# Side-chain changes in a minibinder against a Lactobacillus FeS cluster biogenesis protein

The starting design was a 77-residue minibinder that laid two helices across a loop-rich surface of its target, an FeS cluster biogenesis domain-containing protein from Lactobacillus.

Target sequence: MSNSESVKMNVKAGAADKIKKSVKDGQVVLLSLNDGSNKYSNIAGSCAAGTRFQFVVLDQQDPDFSLRVENNAGLDLYTSPAEMQYLGNDLVVDEKNAAISLADDSGVIDAAMTVSENN

Starting design: SGEEERLKRRRQELQELYLRAQAFHNGLIAEVNREFGGEDRERRKAAISEAKRAVLKAIRKERSEVKEAIKEVERRQ

The two are predicted to dock like this:
Amino acid sequence: MSNSESVKMNVKAGAADKIKKSVKDGQVVLLSLNDGSNKYSNIAGSCAAGTRFQFVVLDQQDPDFSLRVENNAGLDLYTSPAEMQYLGNDLVVDEKNAAISLADDSGVIDAAMTVSENN
Amino acid sequence: SGEEERLKRRRQELQELYLRAQAFHNGLIAEVNREFGGEDRERRKAAISEAKRAVLKAIRKERSEVKEAIKEVERRQ
């Protein structure tokens, strides 16, 4: 194990259930920006104004997303330094009114994350 | 207390400011995606993203400071 840096995320049960519906055994999940700035962004839709993060489900690890995100949901989850520049400590992912939200120690970062099943 | 109420109002203001700053910068990125192409588009998006990161980081710092101040006031009660 050569991972020298890790991030922790508390995934609440409702959010974990919703995310896991899109994740098959062996798949990797990325915490990725969805703001038009990176290759996983898919904001061509009309609802881009409120959603700036997403979970991206892949069959293989993307080496650009090398930061392991330790979590209580059993997800093989990664992010990148670019994403971490938007995030502080004590990451929490919750589900409310069918929407997945992301918060850190400063408050809500994204109130309506998506899960991309494009793989 | 009056101090506590002022701090909680500031917390709400910073949350609203965060969302507006995020929407503003994302709108700029969307315009660049529509109006430019190639390397020019990518350079422009990178510049906007850098500004976005700096602004949002400053707001998160203030949100954290207000959160800590509220905790201190509540601890004194």
């Amino acid at each position: 194990m050569s991972n020298s840096e890790s991030v922790k995320m508390n995934v609440k049960a409702g959010a974990a259930d919703k995310i896991k519906k899109s994740v098959k055994d062996g798949q990797v999940v990325l915490l990725s920006l969805n703001d038009g700035s990176n290759k996983y962004s898919n904001i061509a839709g009309s609802c881009a104004a409120g959603t700036r993060f997403q979970f991206v489900v892949l069959d293989q690890q993307d080496p650009d997303f090398s930061l392991r995100v330790e979590n209580n949901a059993g997800l093989d989850l990664y992010t990148s330094p670019a994403e971490m520049q938007y995030l502080g400590n004590d990451l929490v992912v919750d589900e409310k009114n069918a929407a997945i939200s992301l918060a850190d120690d400063s408050g809500v970062i994204d109130a309506a994350m998506t899960v991309s099943e494009n793989n | 207390s009056g101090e506590e109420e002022r701090l909680k109002r500031r917390r709400q203001e910073l949350q609203e400011l965060y969302l507006r700053a995020q929407a503003f910068h994302n709108g700029l990125i969307a315009e660049v995606n529509r109006e430019f192409g190639g390397e020019d588009r990518e350079r422009r998006k990178a510049a906007i993203s850098e500004a976005k990161r700096a602004v949002l980081k400053a707001i998160r710092k203030e949100r954290s400071e207000v959160k800590e101040a509220i905790k201190e006031v509540e601890r004194r009660q």

On binder helix 1, Y18 rested against target I109, Q22 against target R52, N26 against target D35 and R52, and I29 against target G36. On helix 2, K45 hydrogen-bonded to target G36 and K52 paired with target D35. Binder K52, R53, L56 and R60 gathered around target Y86, while R60, R63 and K67 engaged the target segment from D104 to I109.

All structures and binding effects were computed with a model, not measured. Each mutant was compared with the parent sequence, meaning the best design up to that point.

## 1. Q15->R

Binder Q15, on helix 1, only grazed target V108. With arginine there, predicted affinity fell sharply. The complex could not be modelled reliably, and so slight an original contact did not explain the loss.

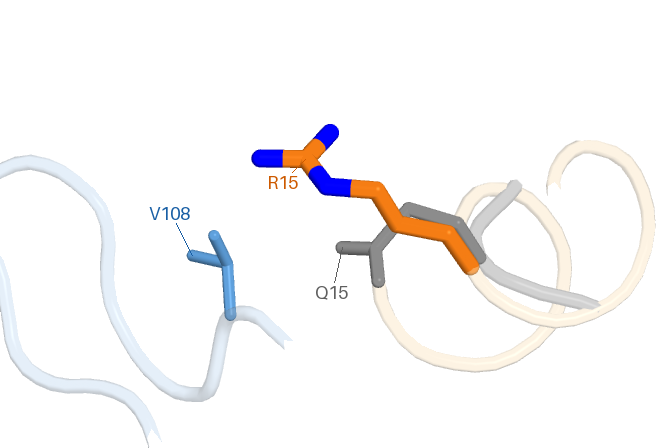
Q15->R near target V108, overlaid on the parent's pose, with the old side chain gray, the new one orange and target residues blue. These views use one predicted model apiece and draw its polar contacts as dashes; the description keeps to bonds found in a majority of the models.

## 2. S64->G

On helix 2, S64 lay at the edge of target D105 and S106. The glycine mutant was a far poorer predicted binder, with no dependable placement. Glycine's flexibility may have destabilized the helix beside binder R63.

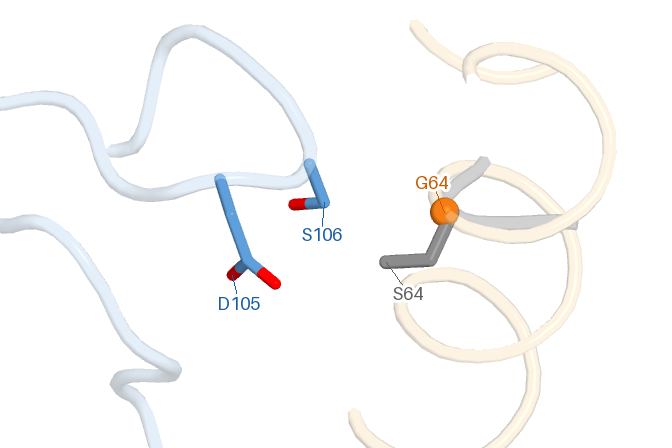
S64->G, overlaid on the parent's pose, with target D105 and S106.

## 3. Y18->M

Methionine replaced the helix 1 tyrosine that leaned on target I109. A large predicted loss followed, and the binding geometry became uncertain. A flexible chain probably could not replace the broad, rigid ring.

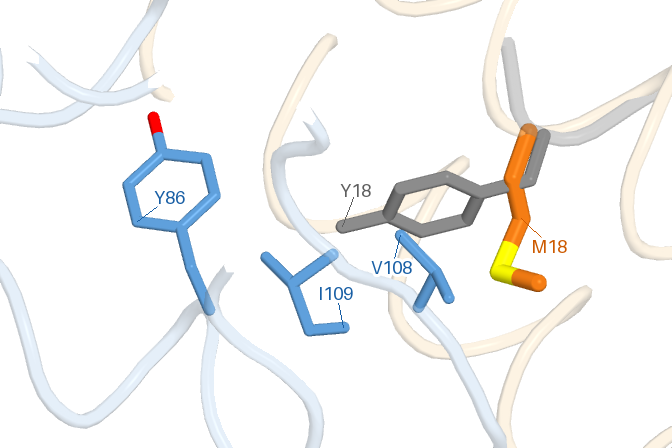
Y18->M, overlaid on the parent's pose, with target Y86, V108 and I109.

## 4. R63->H

Binder R63 hydrogen-bonded to the target backbone at S106, G107 and V108. The histidine mutant was predicted to bind much more weakly. No trustworthy arrangement emerged, but histidine was plausibly too short to reach the same backbone atoms.

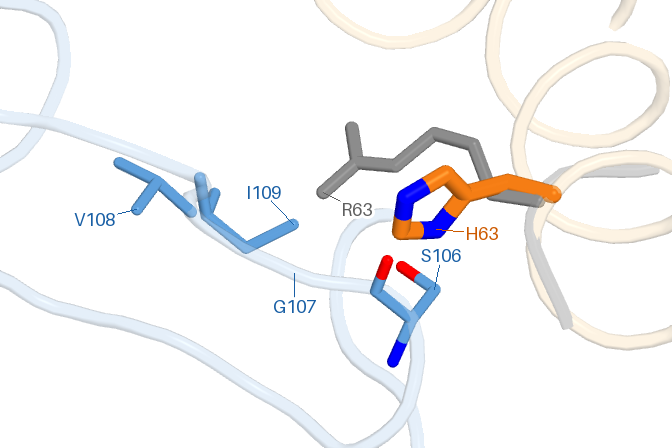
R63->H, overlaid on the parent's pose, with target S106 through I109.

## 5. Q15->L

This mutation placed a hydrophobic leucine where Q15 brushed target V108. Predicted affinity was far lower, and the binder's position was unresolved. Together with the arginine result, this suggested that glutamine's neutral amide mattered more than its light contact implied.

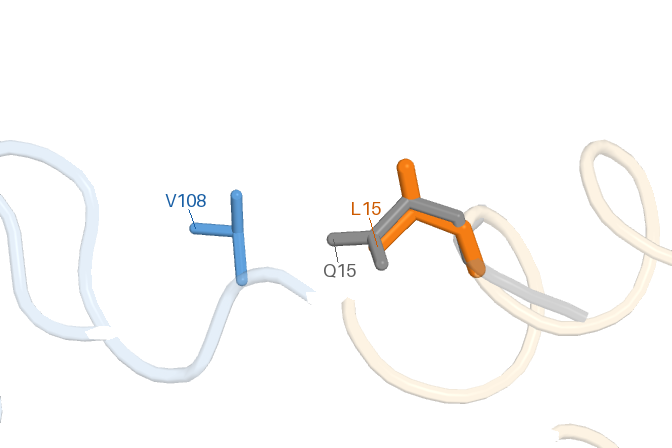
Q15->L, overlaid on the parent's pose, with target V108.

## 6. R63->Q and S64->G

These mutations changed both the arginine bonded to the target's S106–V108 backbone and the serine near target D105 and S106. Predicted affinity dropped steeply, leaving no reliable complex. Since S64->G alone had done likewise, the effect of glutamine could not be separated.

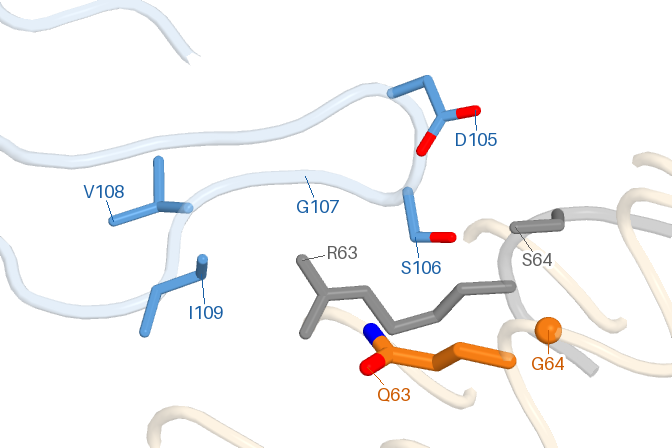
R63->Q and S64->G with target D105 through I109.

## 7. R53->I

Binder R53, on helix 2, lay against target Q85 and Y86. The isoleucine mutant was predicted to bind much more tightly and became the parent sequence. I53 kept both contacts, and binder I29 gained one with target S37. Arginine had formed no salt bridge here, so a compact nonpolar group probably suited the surface beside the tyrosine ring better.

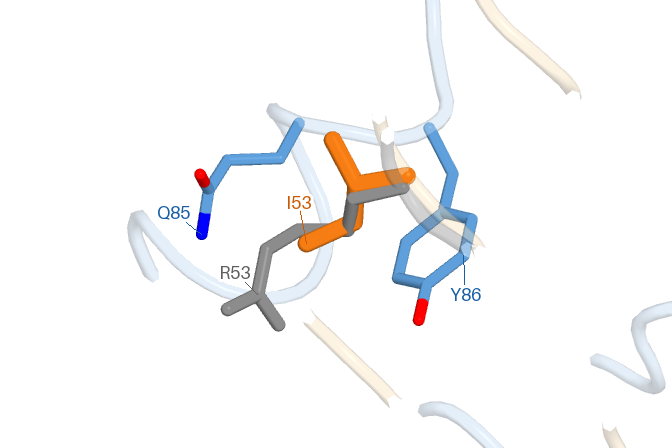
R53->I with target Q85 and Y86.

## 8. Y18->V and Q22->S

In the new parent sequence, Y18 skimmed target Y86 and I109, while Q22 touched target G50 and hydrogen-bonded to T51 beside it. Shortening both side chains brought a large predicted loss and no credible binding arrangement. The earlier methionine result made removal of the ring a likely cause, although neither mutation was isolated.

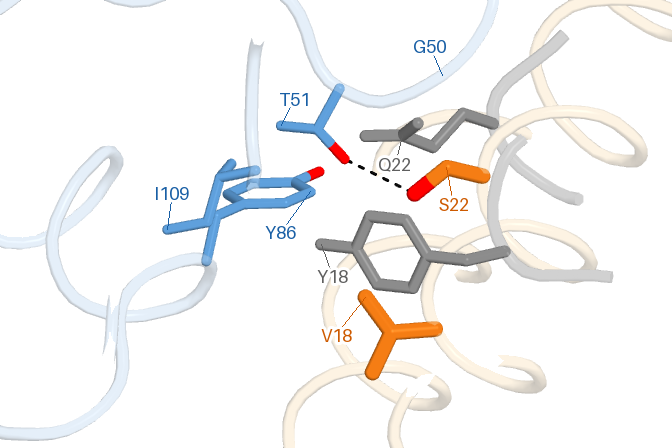
Y18->V and Q22->S with target G50, T51, Y86 and I109.

## 9. Q22->A

Alanine removed the helix 1 amide that bonded to both the side chain and backbone of target T51. Predicted affinity rose, and the mutation was carried forward. A22 sat against target G50, binder Y18 and K52 now hydrogen-bonded to target T51, and binder R63 gained a bond to the target G107 backbone. A small, helix-favoring residue may have let the target loop settle against other partners.

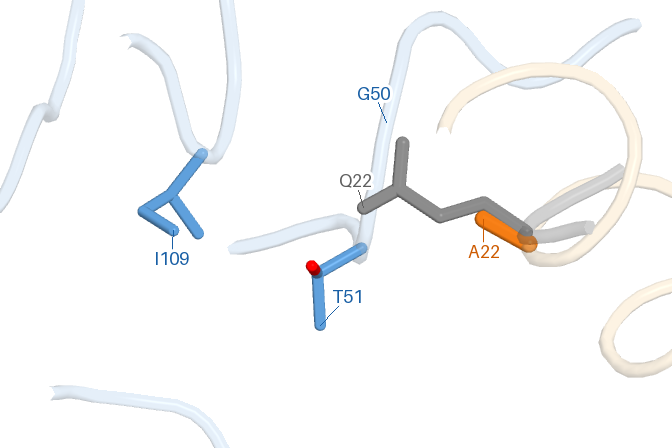
Q22->A with target G50, T51 and I109.

## 10. N26->S

One helical turn along, binder N26 now hydrogen-bonded to the backbone of target G50. Serine made a poorer predicted binder, so asparagine stayed. S26 merely grazed target D35, apparently lacking the reach to keep the bond.

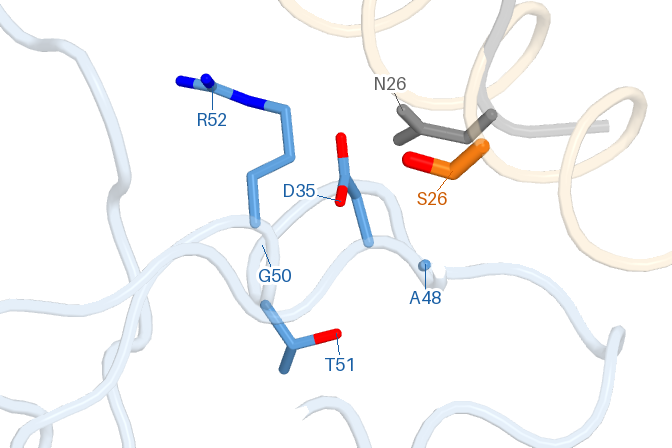
N26->S with target D35, A48, G50, T51 and R52.

## 11. L19->D and S64->R

L19 on helix 1 rested on target A49, and S64 on helix 2 lightly touched target D105 and S106. The double mutant was predicted to bind more tightly and became the parent sequence.

D19 still met target A49, while R64 pressed against target D105 and S106. Binder Q15 gained a hydrogen bond to the target V108 backbone, and R63 lost its bond to target G107. A long, positive side chain may have suited this acidic loop, but the gain could not be assigned to either mutation alone.

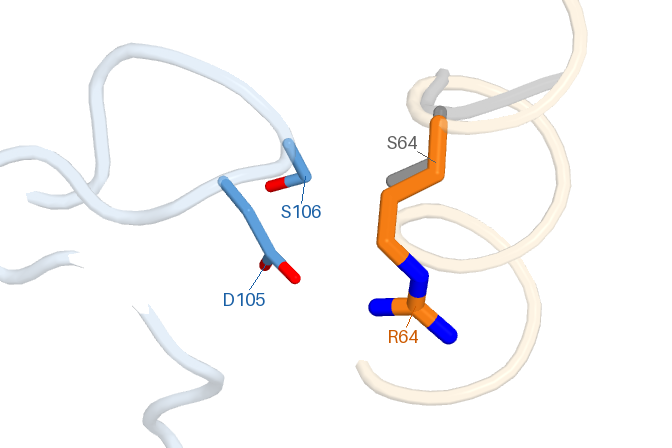
S64->R with target D105 and S106.

## 12. D19->V

Valine replaced the aspartate lying against target A49. Predicted affinity was essentially unchanged, and D19 was retained. V19 only brushed target A49 and G50. Binder Q15, Y18 and K52 lost their hydrogen bonds, while R64 gained a salt bridge to target D105, perhaps in compensation. Position 19 did not appear to require a negative charge.

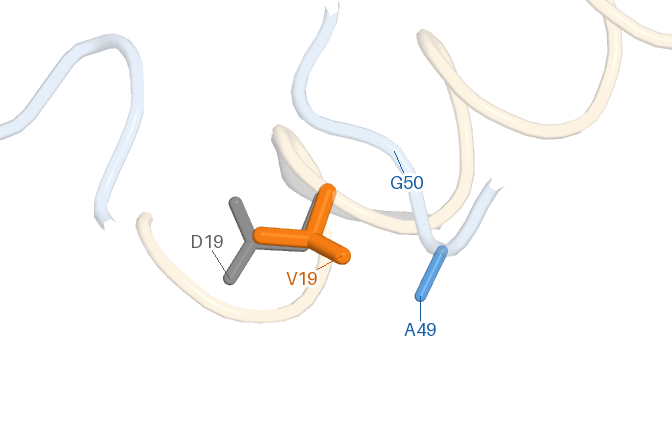
D19->V with target A49 and G50.

## 13. R60->A

Binder R60 bonded to the backbone of target Q85 and Y86, paired with target D104, and lay against target Y86, S106 and I109. Cutting it back to alanine left predicted affinity about the same, and the parent sequence stood. A60 scarcely reached target S106, but binder R64 formed salt bridges with target D104 and D105. The neighboring arginine may have taken over, making a well-connected residue dispensable.

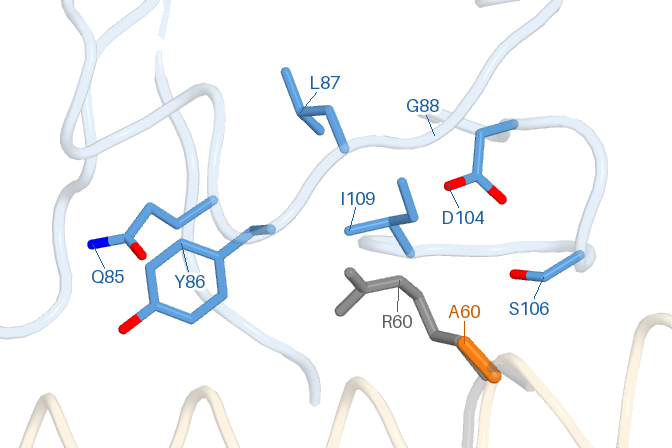
R60->A with target Q85, Y86, D104, S106 and I109.

## 14. N33->T

Late in helix 1, N33 hydrogen-bonded to the backbone of target G36. Threonine brought no clear predicted gain or loss and was not adopted. T33 made no lasting target contact, and binder I29 lost touch with target S37, suggesting that these interactions contributed little.

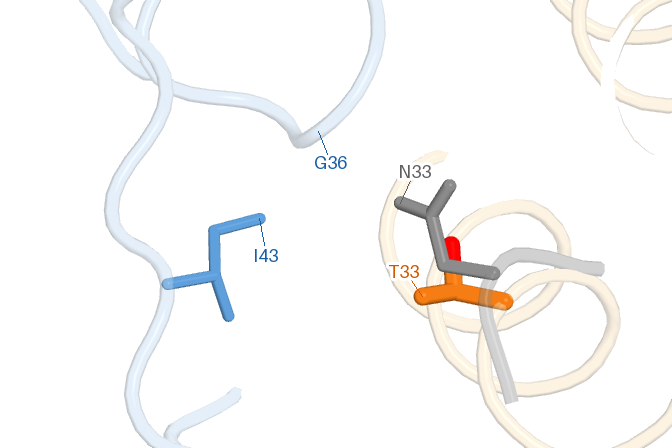
N33->T with target G36 and I43.

## 15. S49->R and I53->L

On helix 2, S49 skirted target S37 and Y86, and I53 rested on target Q85 and Y86. Predicted affinity was lower for the double mutant, which was set aside. R49 met target S37 and L53 kept isoleucine's partners, but binder I29 lost its contact with target S37, and K52 its bond to target T51. Either arginine's bulk or leucine's different shape could have shifted the fit.

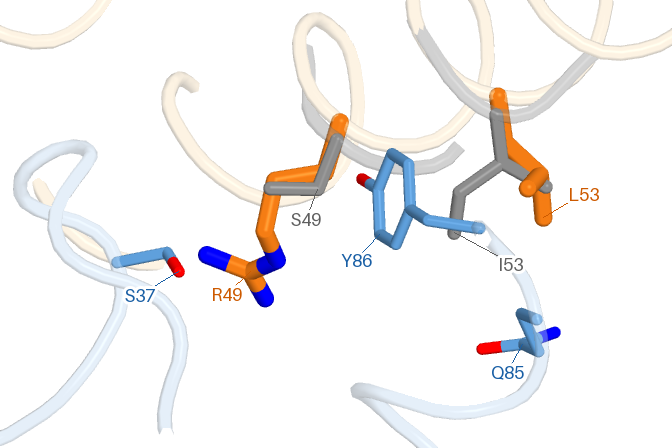
S49->R and I53->L with target S37, Q85 and Y86.

## 16. K45->L

Early in helix 2, K45 donated a hydrogen bond to the target G36 backbone. With leucine, predicted affinity held roughly steady, and lysine was kept. L45 only skimmed target G36, while binder A30 gained a contact with target G45. The lost bond was probably minor or offset by this packing.

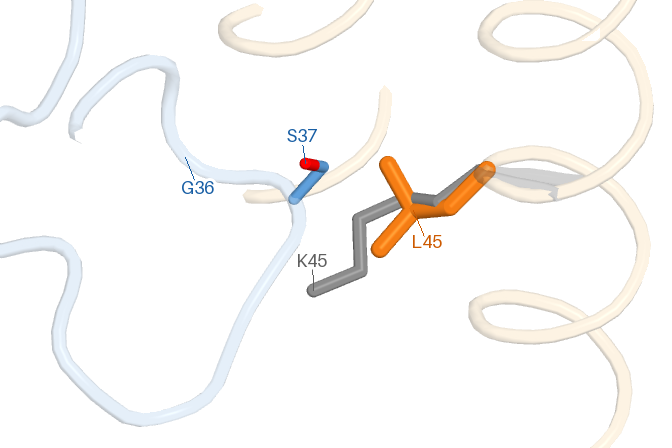
K45->L with target G36 and S37.

## 17. I53->D

Aspartate put a negative charge where I53 met target Q85 and Y86. This mutant was predicted to bind more weakly. D53 touched the same residues, but binder K52 lost its bond to target T51, and R60 lost its contacts with target D104 and I109. As with arginine, a charged group seemed less suited to this patch than isoleucine.

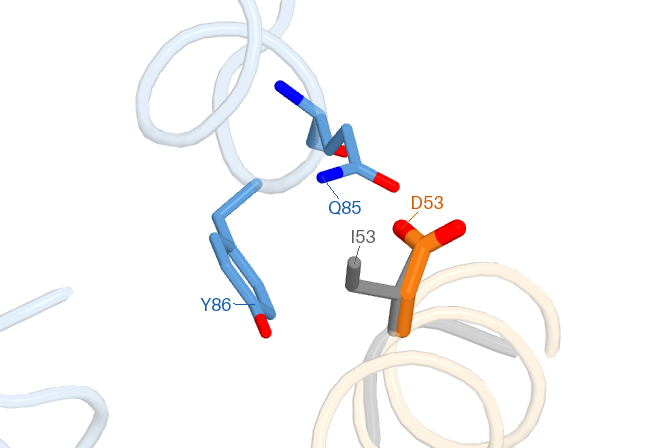
I53->D with target Q85 and Y86.

## The final design and what the target favors

The best design was mutant 11, which carried L19->D, Q22->A, R53->I and S64->R. Its interface was modelled with confidence, and its predicted affinity was far higher than that of the starting design.

Final design: SGEEERLKRRRQELQELYDRAAAFHNGLIAEVNREFGGEDRERRKAAISEAKIAVLKAIRKERREVKEAIKEVERRQ

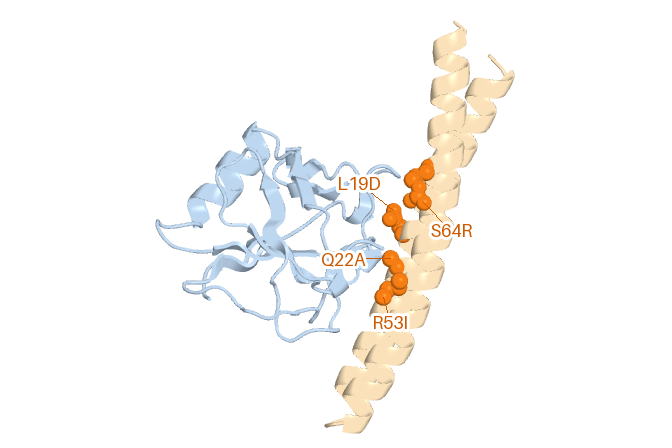
The final complex, with the target pale blue, the binder pale orange and the side chains that differ from the start as orange spheres.

The predictions favor isoleucine at binder position 53, against target Q85 and Y86, and a small alanine at 22, against target G50. They also favor keeping aromatic Y18 by target T51 and I109, along with polar side chains that reach the target backbone: Q15, N26 and R63. Arginine at 64 appears to suit the acidic loop around target D105, although its predicted gain came jointly with L19->D. Binder K52 and L56 also line the interface but were never varied.

Positions 19, 33, 45 and 60 each tolerated a substitution in the final design. The predictions argue against charge at 53, glycine at 64, arginine or leucine at 15, removing the ring at 18, and shortening the side chains at 26 or 63.